# Side-chain changes in a minibinder against a RidA family protein

The binding site on this RidA family protein from Gammaproteobacteria mixes aromatic and aliphatic side chains with charged groups and stretches of loop. The chemical problem is to cover the nonpolar surface without stripping water from polar groups that then find no partner. The binder is a 71-residue miniprotein with two helices joined by a loop. All structures here are computed, so every effect on binding is a prediction and not a measurement.

Target sequence: MSSPEAHLPRGLNSCPKFLPVDLLIDQYITHRSNIRSRTMNATNIYVPGSGDFCKAIHACDAKRVGNHIFISGQVGVKWGQTMEDFEVLPTYEEQVRQTWLNIKNVLEAAGGAPKDIVQIEQFIVHSEAPDIPFADKVMKIFEIKRELLPDAIPTGSAMGVTHLALPGLMLEIQVEAVVSA

Starting binder: MEELIKIIEEGIQKVKSAIKFIEKLKNMIKSGKGSKEEVEGTKFFIKELIEWIKEEIKILIELIKELIELL

Every change is made in the binder, and each mutant is compared with the working design, which is initially the starting sequence.

## Lys24Trp/Glu37His

With Lys24Trp/Glu37His, predicted binding is weaker. Lys24, in the first helix, hydrogen-bonds to the backbone of target Glu84 and Phe86, while Glu37, in the second, hydrogen-bonds to target His163. A rigid indole may be unable to reach the backbone as lysine does, but the mutant cannot be placed reliably, so its contacts are unknown.

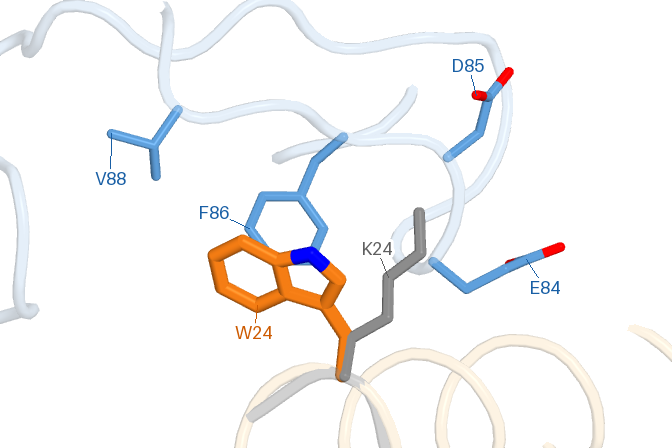
Lys24Trp overlaid on the earlier pose near target Glu84, Phe86 and Val88, with the old side chain gray, the new one orange and target residues blue. Throughout, dashed lines are the polar contacts of just the one model drawn; the description keeps to bonds found in a majority of the models.

## Glu37Arg/Phe45Gln

Glu37Arg/Phe45Gln is less likely to bind, by the model. Phe45, in the second helix, lies against target Phe53, Ile57, Ala165 and Leu166. Glutamine offers this nonpolar patch less cover, and arginine reverses the charge beside target His163. Either could matter, and no dependable structure emerges to distinguish them.

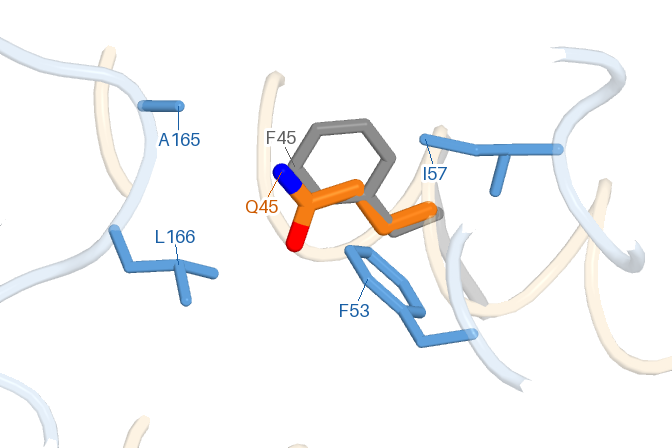
Phe45Gln overlaid on the earlier pose near target Phe53, Ile57, Ala165 and Leu166.

## Lys14Asn/Lys33Tyr/Phe45Met/Leu49Trp

Predicted affinity decreases sharply for Lys14Asn/Lys33Tyr/Phe45Met/Leu49Trp, and its placement is uncertain. Neutral asparagine cannot reproduce the salt bridge from Lys14, in the first helix, to target Asp52. Methionine keeps position 45 nonpolar, but tryptophan may crowd position 49, where leucine only grazes target Phe53, Ala56 and Met83. Lys33, in the loop, has no persistent contact to lose.

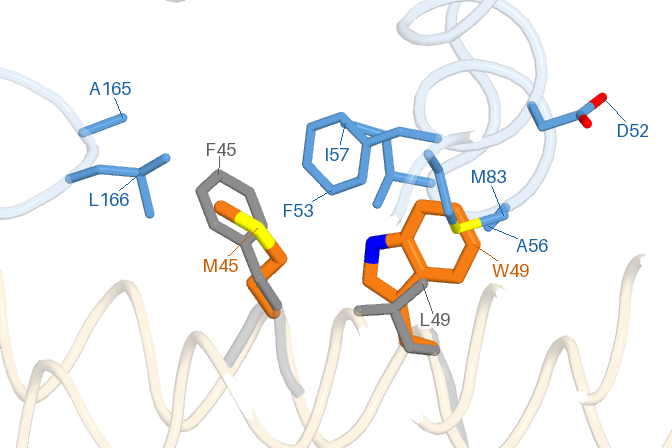
Phe45Met/Leu49Trp overlaid on the earlier pose near target Phe53, Ala56, Ile57 and Met83.

## Lys14Ala/Gly34Leu

Lys14Ala/Gly34Leu makes predicted binding much weaker, with no trustworthy model of the complex. Alanine removes both the charge and the length with which Lys14 meets target Asp52. Gly34 sits in the loop, just brushing target Pro167, and leucine may restrict a turn that needs glycine's backbone freedom.

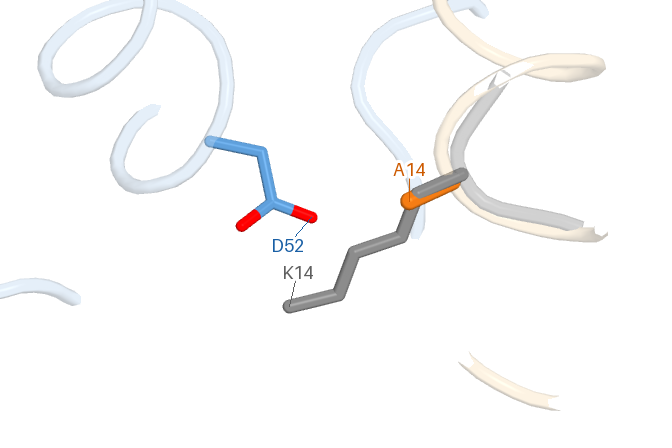
Lys14Ala overlaid on the earlier pose near target Asp52.

## Gly34Met/Glu48Trp

By the model, Gly34Met/Glu48Trp is far less likely to bind. Both original residues are peripheral, with Glu48 of the second helix only skirting target Ala56, Ile57 and His58. Those slight contacts do not explain the loss, and the new arrangement is unresolved. Loop strain or crowding by the indole is possible.

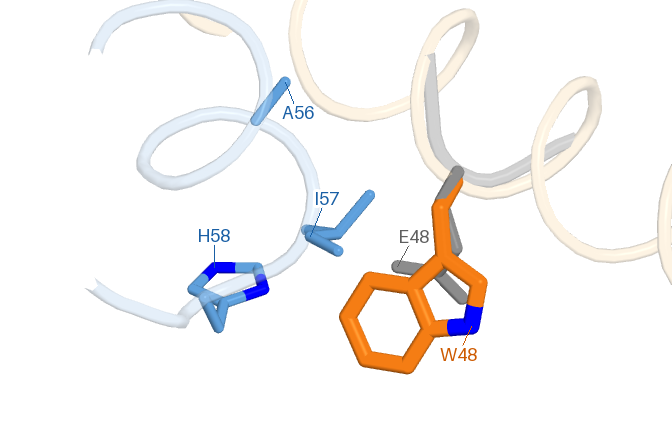
Glu48Trp overlaid on the earlier pose near target Ala56, Ile57 and His58.

## Ser17Asp/Phe21Glu

For Ser17Asp/Phe21Glu, predicted affinity decreases greatly. In the first helix, Ser17 hydrogen-bonds to target Glu84, and Phe21 rests among target Phe53, Met83, Glu84 and Phe86. The changes put two carboxylates near an acidic residue, one in a largely nonpolar pocket. Repulsion and the cost of burying charge are plausible causes, although the mutant has no reliable pose.

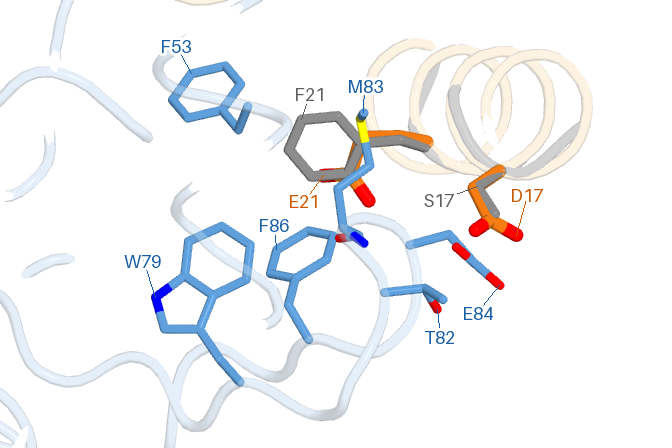
Ser17Asp/Phe21Glu overlaid on the earlier pose near target Phe53, Met83, Glu84 and Phe86.

## Lys14Leu/Phe21Met/Phe45Glu/Trp52Phe

Lys14Leu/Phe21Met/Phe45Glu/Trp52Phe leaves predicted binding about the same, and is not carried forward. Leu14 gives up the salt bridge but packs against target Arg32 and Asp52. Met21 keeps the phenylalanine's partners, and binder Phe52 still meets target Ala56. Glu45 retains only target Phe53, which binder Leu49 now also contacts, while binder Thr42 loses target Leu166. Gains and losses may cancel, but neither the Lys14 salt bridge nor the Phe45 ring appears indispensable.

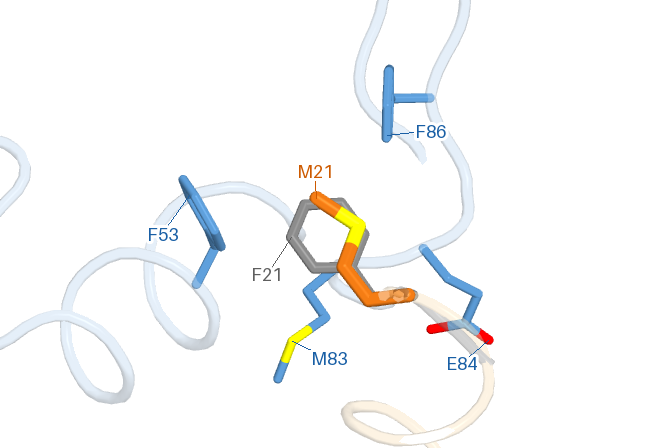
Phe21Met near target Phe53, Met83, Glu84 and Phe86, with the old binder overlaid on the new pose.

## Glu38Ser/Glu56Gln

With Glu38Ser/Glu56Gln, predicted binding is stronger, and this mutant becomes the working design. Early in the second helix, Ser38 keeps the glutamate's packing against target Leu166 and Pro167 and adds a hydrogen bond to the backbone of target Leu164. A small hydroxyl plausibly suits this close approach better than a carboxylate. The binder shifts, and its Lys24 gains packing against target Glu84. Position 56 has no stable contact before or after, though an indirect contribution remains possible.

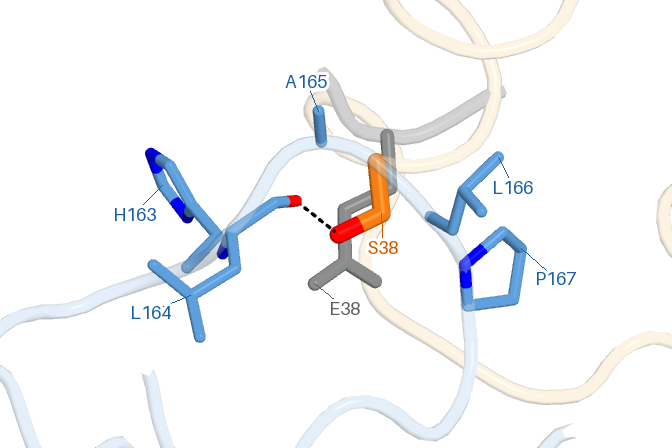
Glu38Ser beside target Leu164, Leu166 and Pro167.

## Phe21Asn/Ser35Tyr

Phe21Asn/Ser35Tyr is much less likely to bind, by the model, and finds no well-defined position. A short, polar asparagine probably underfills the pocket formed by target Phe53, Met83 and Phe86. Tyrosine also adds bulk to the loop, where Ser35 now only brushes target His163.

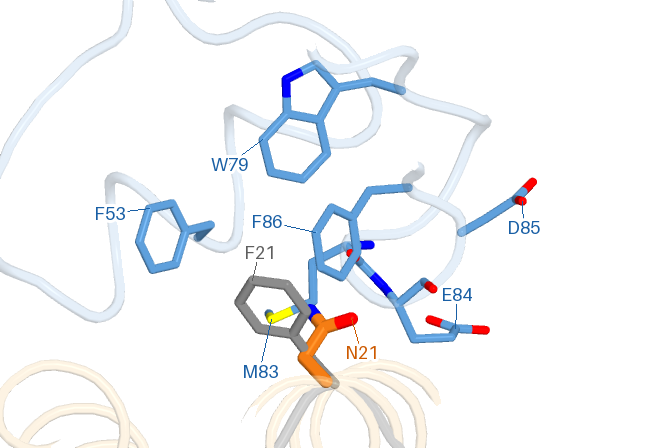
Phe21Asn overlaid on the earlier pose near target Phe53, Met83 and Phe86.

## Lys14His/Phe21Glu/Lys24Trp/Thr42Ile

Under Lys14His/Phe21Glu/Lys24Trp/Thr42Ile, predicted affinity decreases steeply. Histidine is an unreliable substitute in the salt bridge to target Asp52, glutamate again puts charge at position 21, and tryptophan removes the amine that bonds to the target backbone. Isoleucine replaces Thr42, which rests on target Leu166. With four changes and no credible complex, the cause cannot be assigned.

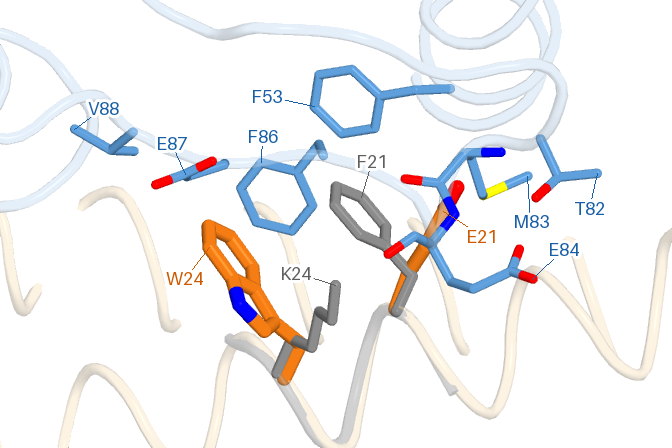
Phe21Glu/Lys24Trp overlaid on the earlier pose near target Phe53, Met83, Glu84 and Phe86.

## Ala18Leu/Phe45Asn

Predicted binding is far weaker for Ala18Leu/Phe45Asn, whose contacts cannot be determined. Ala18, in the first helix, sits against target Met83 and may have no room to grow. Asparagine probably gives up much of the Phe45 packing, but the earlier tolerance of glutamate there argues against blaming polarity alone.

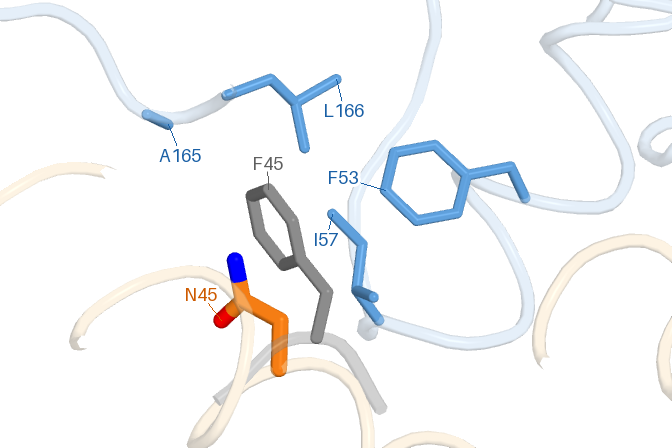
Phe45Asn overlaid on the earlier pose near target Phe53, Ile57, Ala165 and Leu166.

## Phe21Met/Lys24Arg

Phe21Met/Lys24Arg increases predicted affinity, and both changes are kept. Met21 contacts target Phe53, Met83, Glu84 and Phe86, as the ring did. Arg24 preserves the hydrogen bonds to the backbone of target Glu84 and Phe86, and packs against Phe86 but no longer Glu84. The binder settles differently, bringing its Glu48 against target Ile57. The similar contacts leave the gain largely unexplained, though flexible methionine and arginine's broader hydrogen-bonding group may fit more easily.

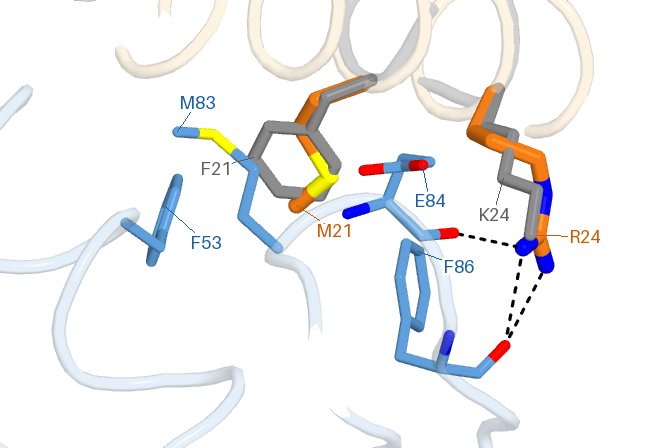
Phe21Met/Lys24Arg near target Phe53, Met83, Glu84 and Phe86, with the old binder overlaid on the new pose.

## Ser17Trp/Glu37Asn/Thr42Trp/Glu66Phe

The model makes Ser17Trp/Glu37Asn/Thr42Trp/Glu66Phe far less likely to bind, and cannot position it with confidence. Thr42 is close enough for a backbone-to-backbone hydrogen bond with target Ala165, and Ser17 skims target Thr82, Met83 and Glu84, so either indole could force the partners apart. Asn37 removes the charge beside target His163. Any benefit from phenylalanine near target Val21 and Leu24, which Glu66 scarcely reaches, is hidden.

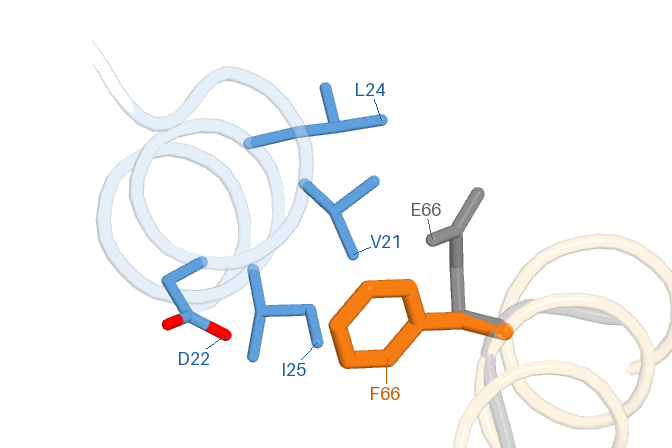
Glu66Phe overlaid on the earlier pose near target Val21, Leu24 and Ile25.

## Leu4Ala/Lys14Ala/Glu37Lys/Ile59Ala

With Leu4Ala/Lys14Ala/Glu37Lys/Ile59Ala, predicted affinity decreases. Ala14 loses target Asp52, and Ala59, late in the second helix, loses target Tyr28. Lys37 still touches target His163 but no longer hydrogen-bonds to it. Position 4 has no lasting contact in either form. These losses apparently outweigh a new hydrogen bond from binder Thr42 to the backbone of target Ala165.

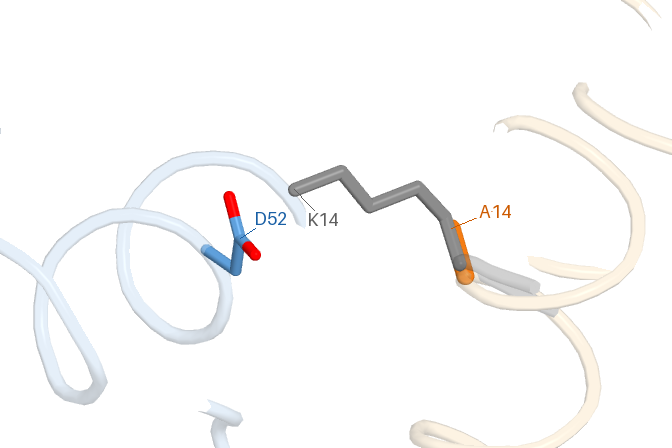
Lys14Ala beside target Asp52.

## Ser17Thr/Ala18Pro

Ser17Thr/Ala18Pro gives weaker predicted binding. Thr17 gains packing against target Thr82 and Glu84, Pro18 keeps target Met83, and binder Trp52 reaches target Lys55. However, binder Lys14 loses both its packing and its salt bridge with target Asp52. Proline lacks the amide hydrogen that a helix uses, and may distort this part of the first helix.

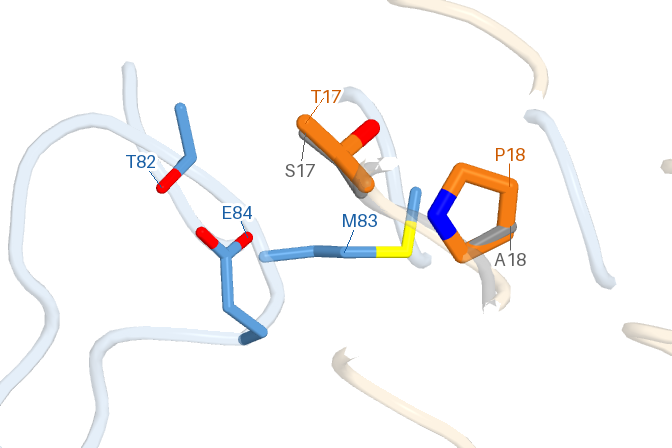
Ser17Thr/Ala18Pro beside target Thr82, Met83 and Glu84.

## Arg24Val/Glu37Asp

Arg24Val/Glu37Asp is less likely to bind, by the model. Valine cannot hydrogen-bond through its side chain and hardly reaches target Glu84 and Phe86. Asp37 keeps both the hydrogen bond and the packing with target His163. This points to position 24, although the binder also moves and the shorter acid may contribute.

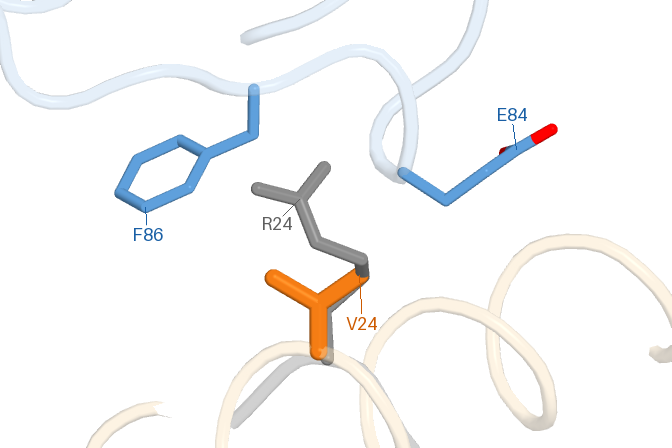
Arg24Val beside target Glu84 and Phe86.

## Ala18Asn/Glu37Leu

For Ala18Asn/Glu37Leu, predicted binding is much weaker. Asn18 still meets target Met83, but presents a polar amide to a nonpolar side chain. Leu37 lies against target His163 without the hydrogen bond. The pose changes, and binder Lys14 stops packing against target Asp52. Keeping contact seems insufficient when the chemistry is mismatched.

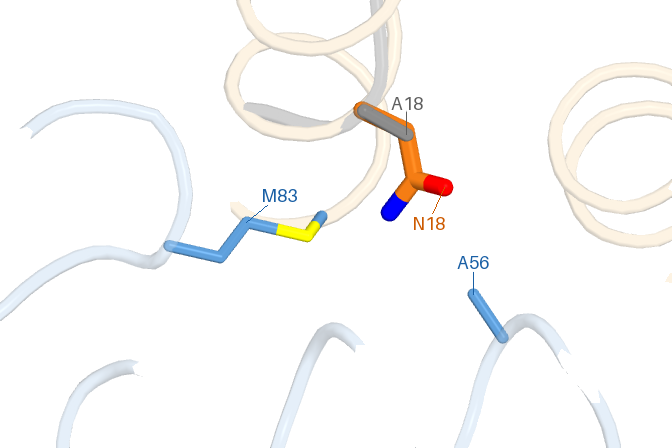
Ala18Asn beside target Ala56 and Met83.

## Lys14Leu/Gly41Ser/Ile59Phe/Glu62Pro

Predicted affinity increases with Lys14Leu/Gly41Ser/Ile59Phe/Glu62Pro, and all four changes are adopted. Leu14 trades the salt bridge for packing against target Arg32 and Asp52. Where Gly41 only grazed target Ala165, serine packs against it and hydrogen-bonds to its backbone. Phe59 extends the isoleucine's contact with target Tyr28 to Gln27 and His31, and Pro62 meets target Leu24 where glutamate had no steady partner.

Binder Leu4 and Ile7 also gain target Ile25 and Tyr28, respectively, and binder Glu10 forms a salt bridge with target Arg32. Broader coverage of this helical stretch of the target plausibly helps, but no single change can be credited.

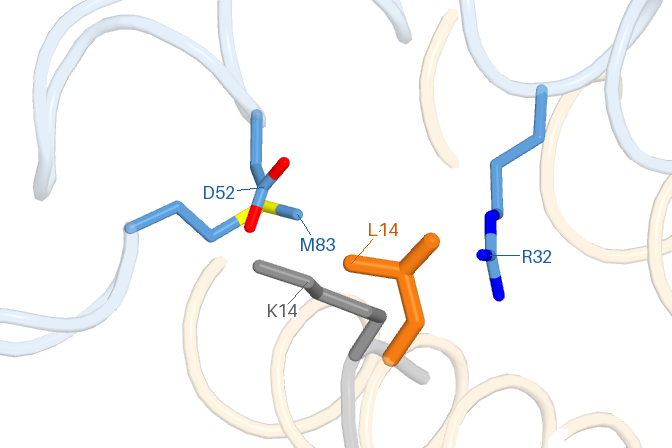
Lys14Leu beside target Arg32, Asp52 and Met83.

## The resulting design and what the site favors

The best design carries Lys14Leu/Phe21Met/Lys24Arg/Glu38Ser/Gly41Ser/Glu56Gln/Ile59Phe/Glu62Pro. Its predicted binding is much stronger than that of the starting binder, and its interface is modeled with confidence.

Final binder: MEELIKIIEEGIQLVKSAIKMIERLKNMIKSGKGSKESVESTKFFIKELIEWIKEQIKFLIPLIKELIELL

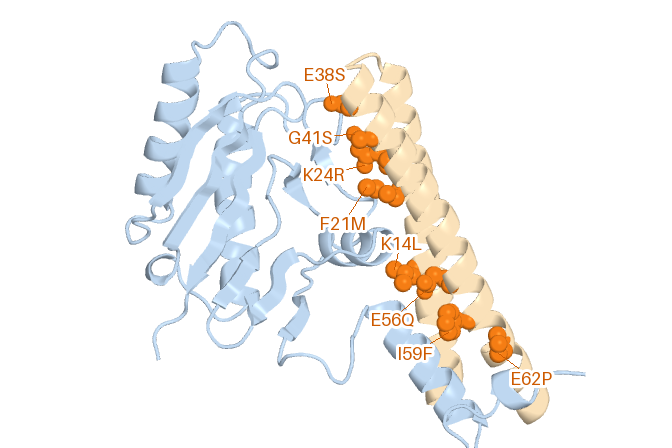
The whole final complex, with the target pale blue, the binder pale orange and side chains that differ from the start shown as orange spheres.

The predictions favor a nonpolar center: methionine or phenylalanine at binder position 21, among target Phe53, Met83 and Phe86, with a small alanine at 18. Phenylalanine at 45 covers the neighboring patch, although it is replaceable in one combination. Position 14 suits leucine or lysine, both of which reach target Asp52.

Around this center, the predictions favor hydrogen bonds to the target's backbone. A long donor such as arginine at binder position 24 reaches target Glu84 and Phe86, and serines at 38 and 41 engage target Leu164 and Ala165. Glutamate at 37 supplies a partner for target His163. Farther along, nonpolar binder residues, including Leu4, Ile7, Phe59, Pro62 and Leu63, cover the surface around target Leu24, Ile25 and Tyr28. Binder Gln56 now hydrogen-bonds to target Tyr28 and His31, and binder Glu10 pairs with target Arg32.

The models disfavor polar or acidic residues at binder position 21, larger residues or proline at 18, tryptophan or valine at 24, loss of the acid at 37, and bulky additions in the loop or at close approaches such as 42. Because every mutant combines changes, these preferences are inferences, firmest where the same pattern recurs.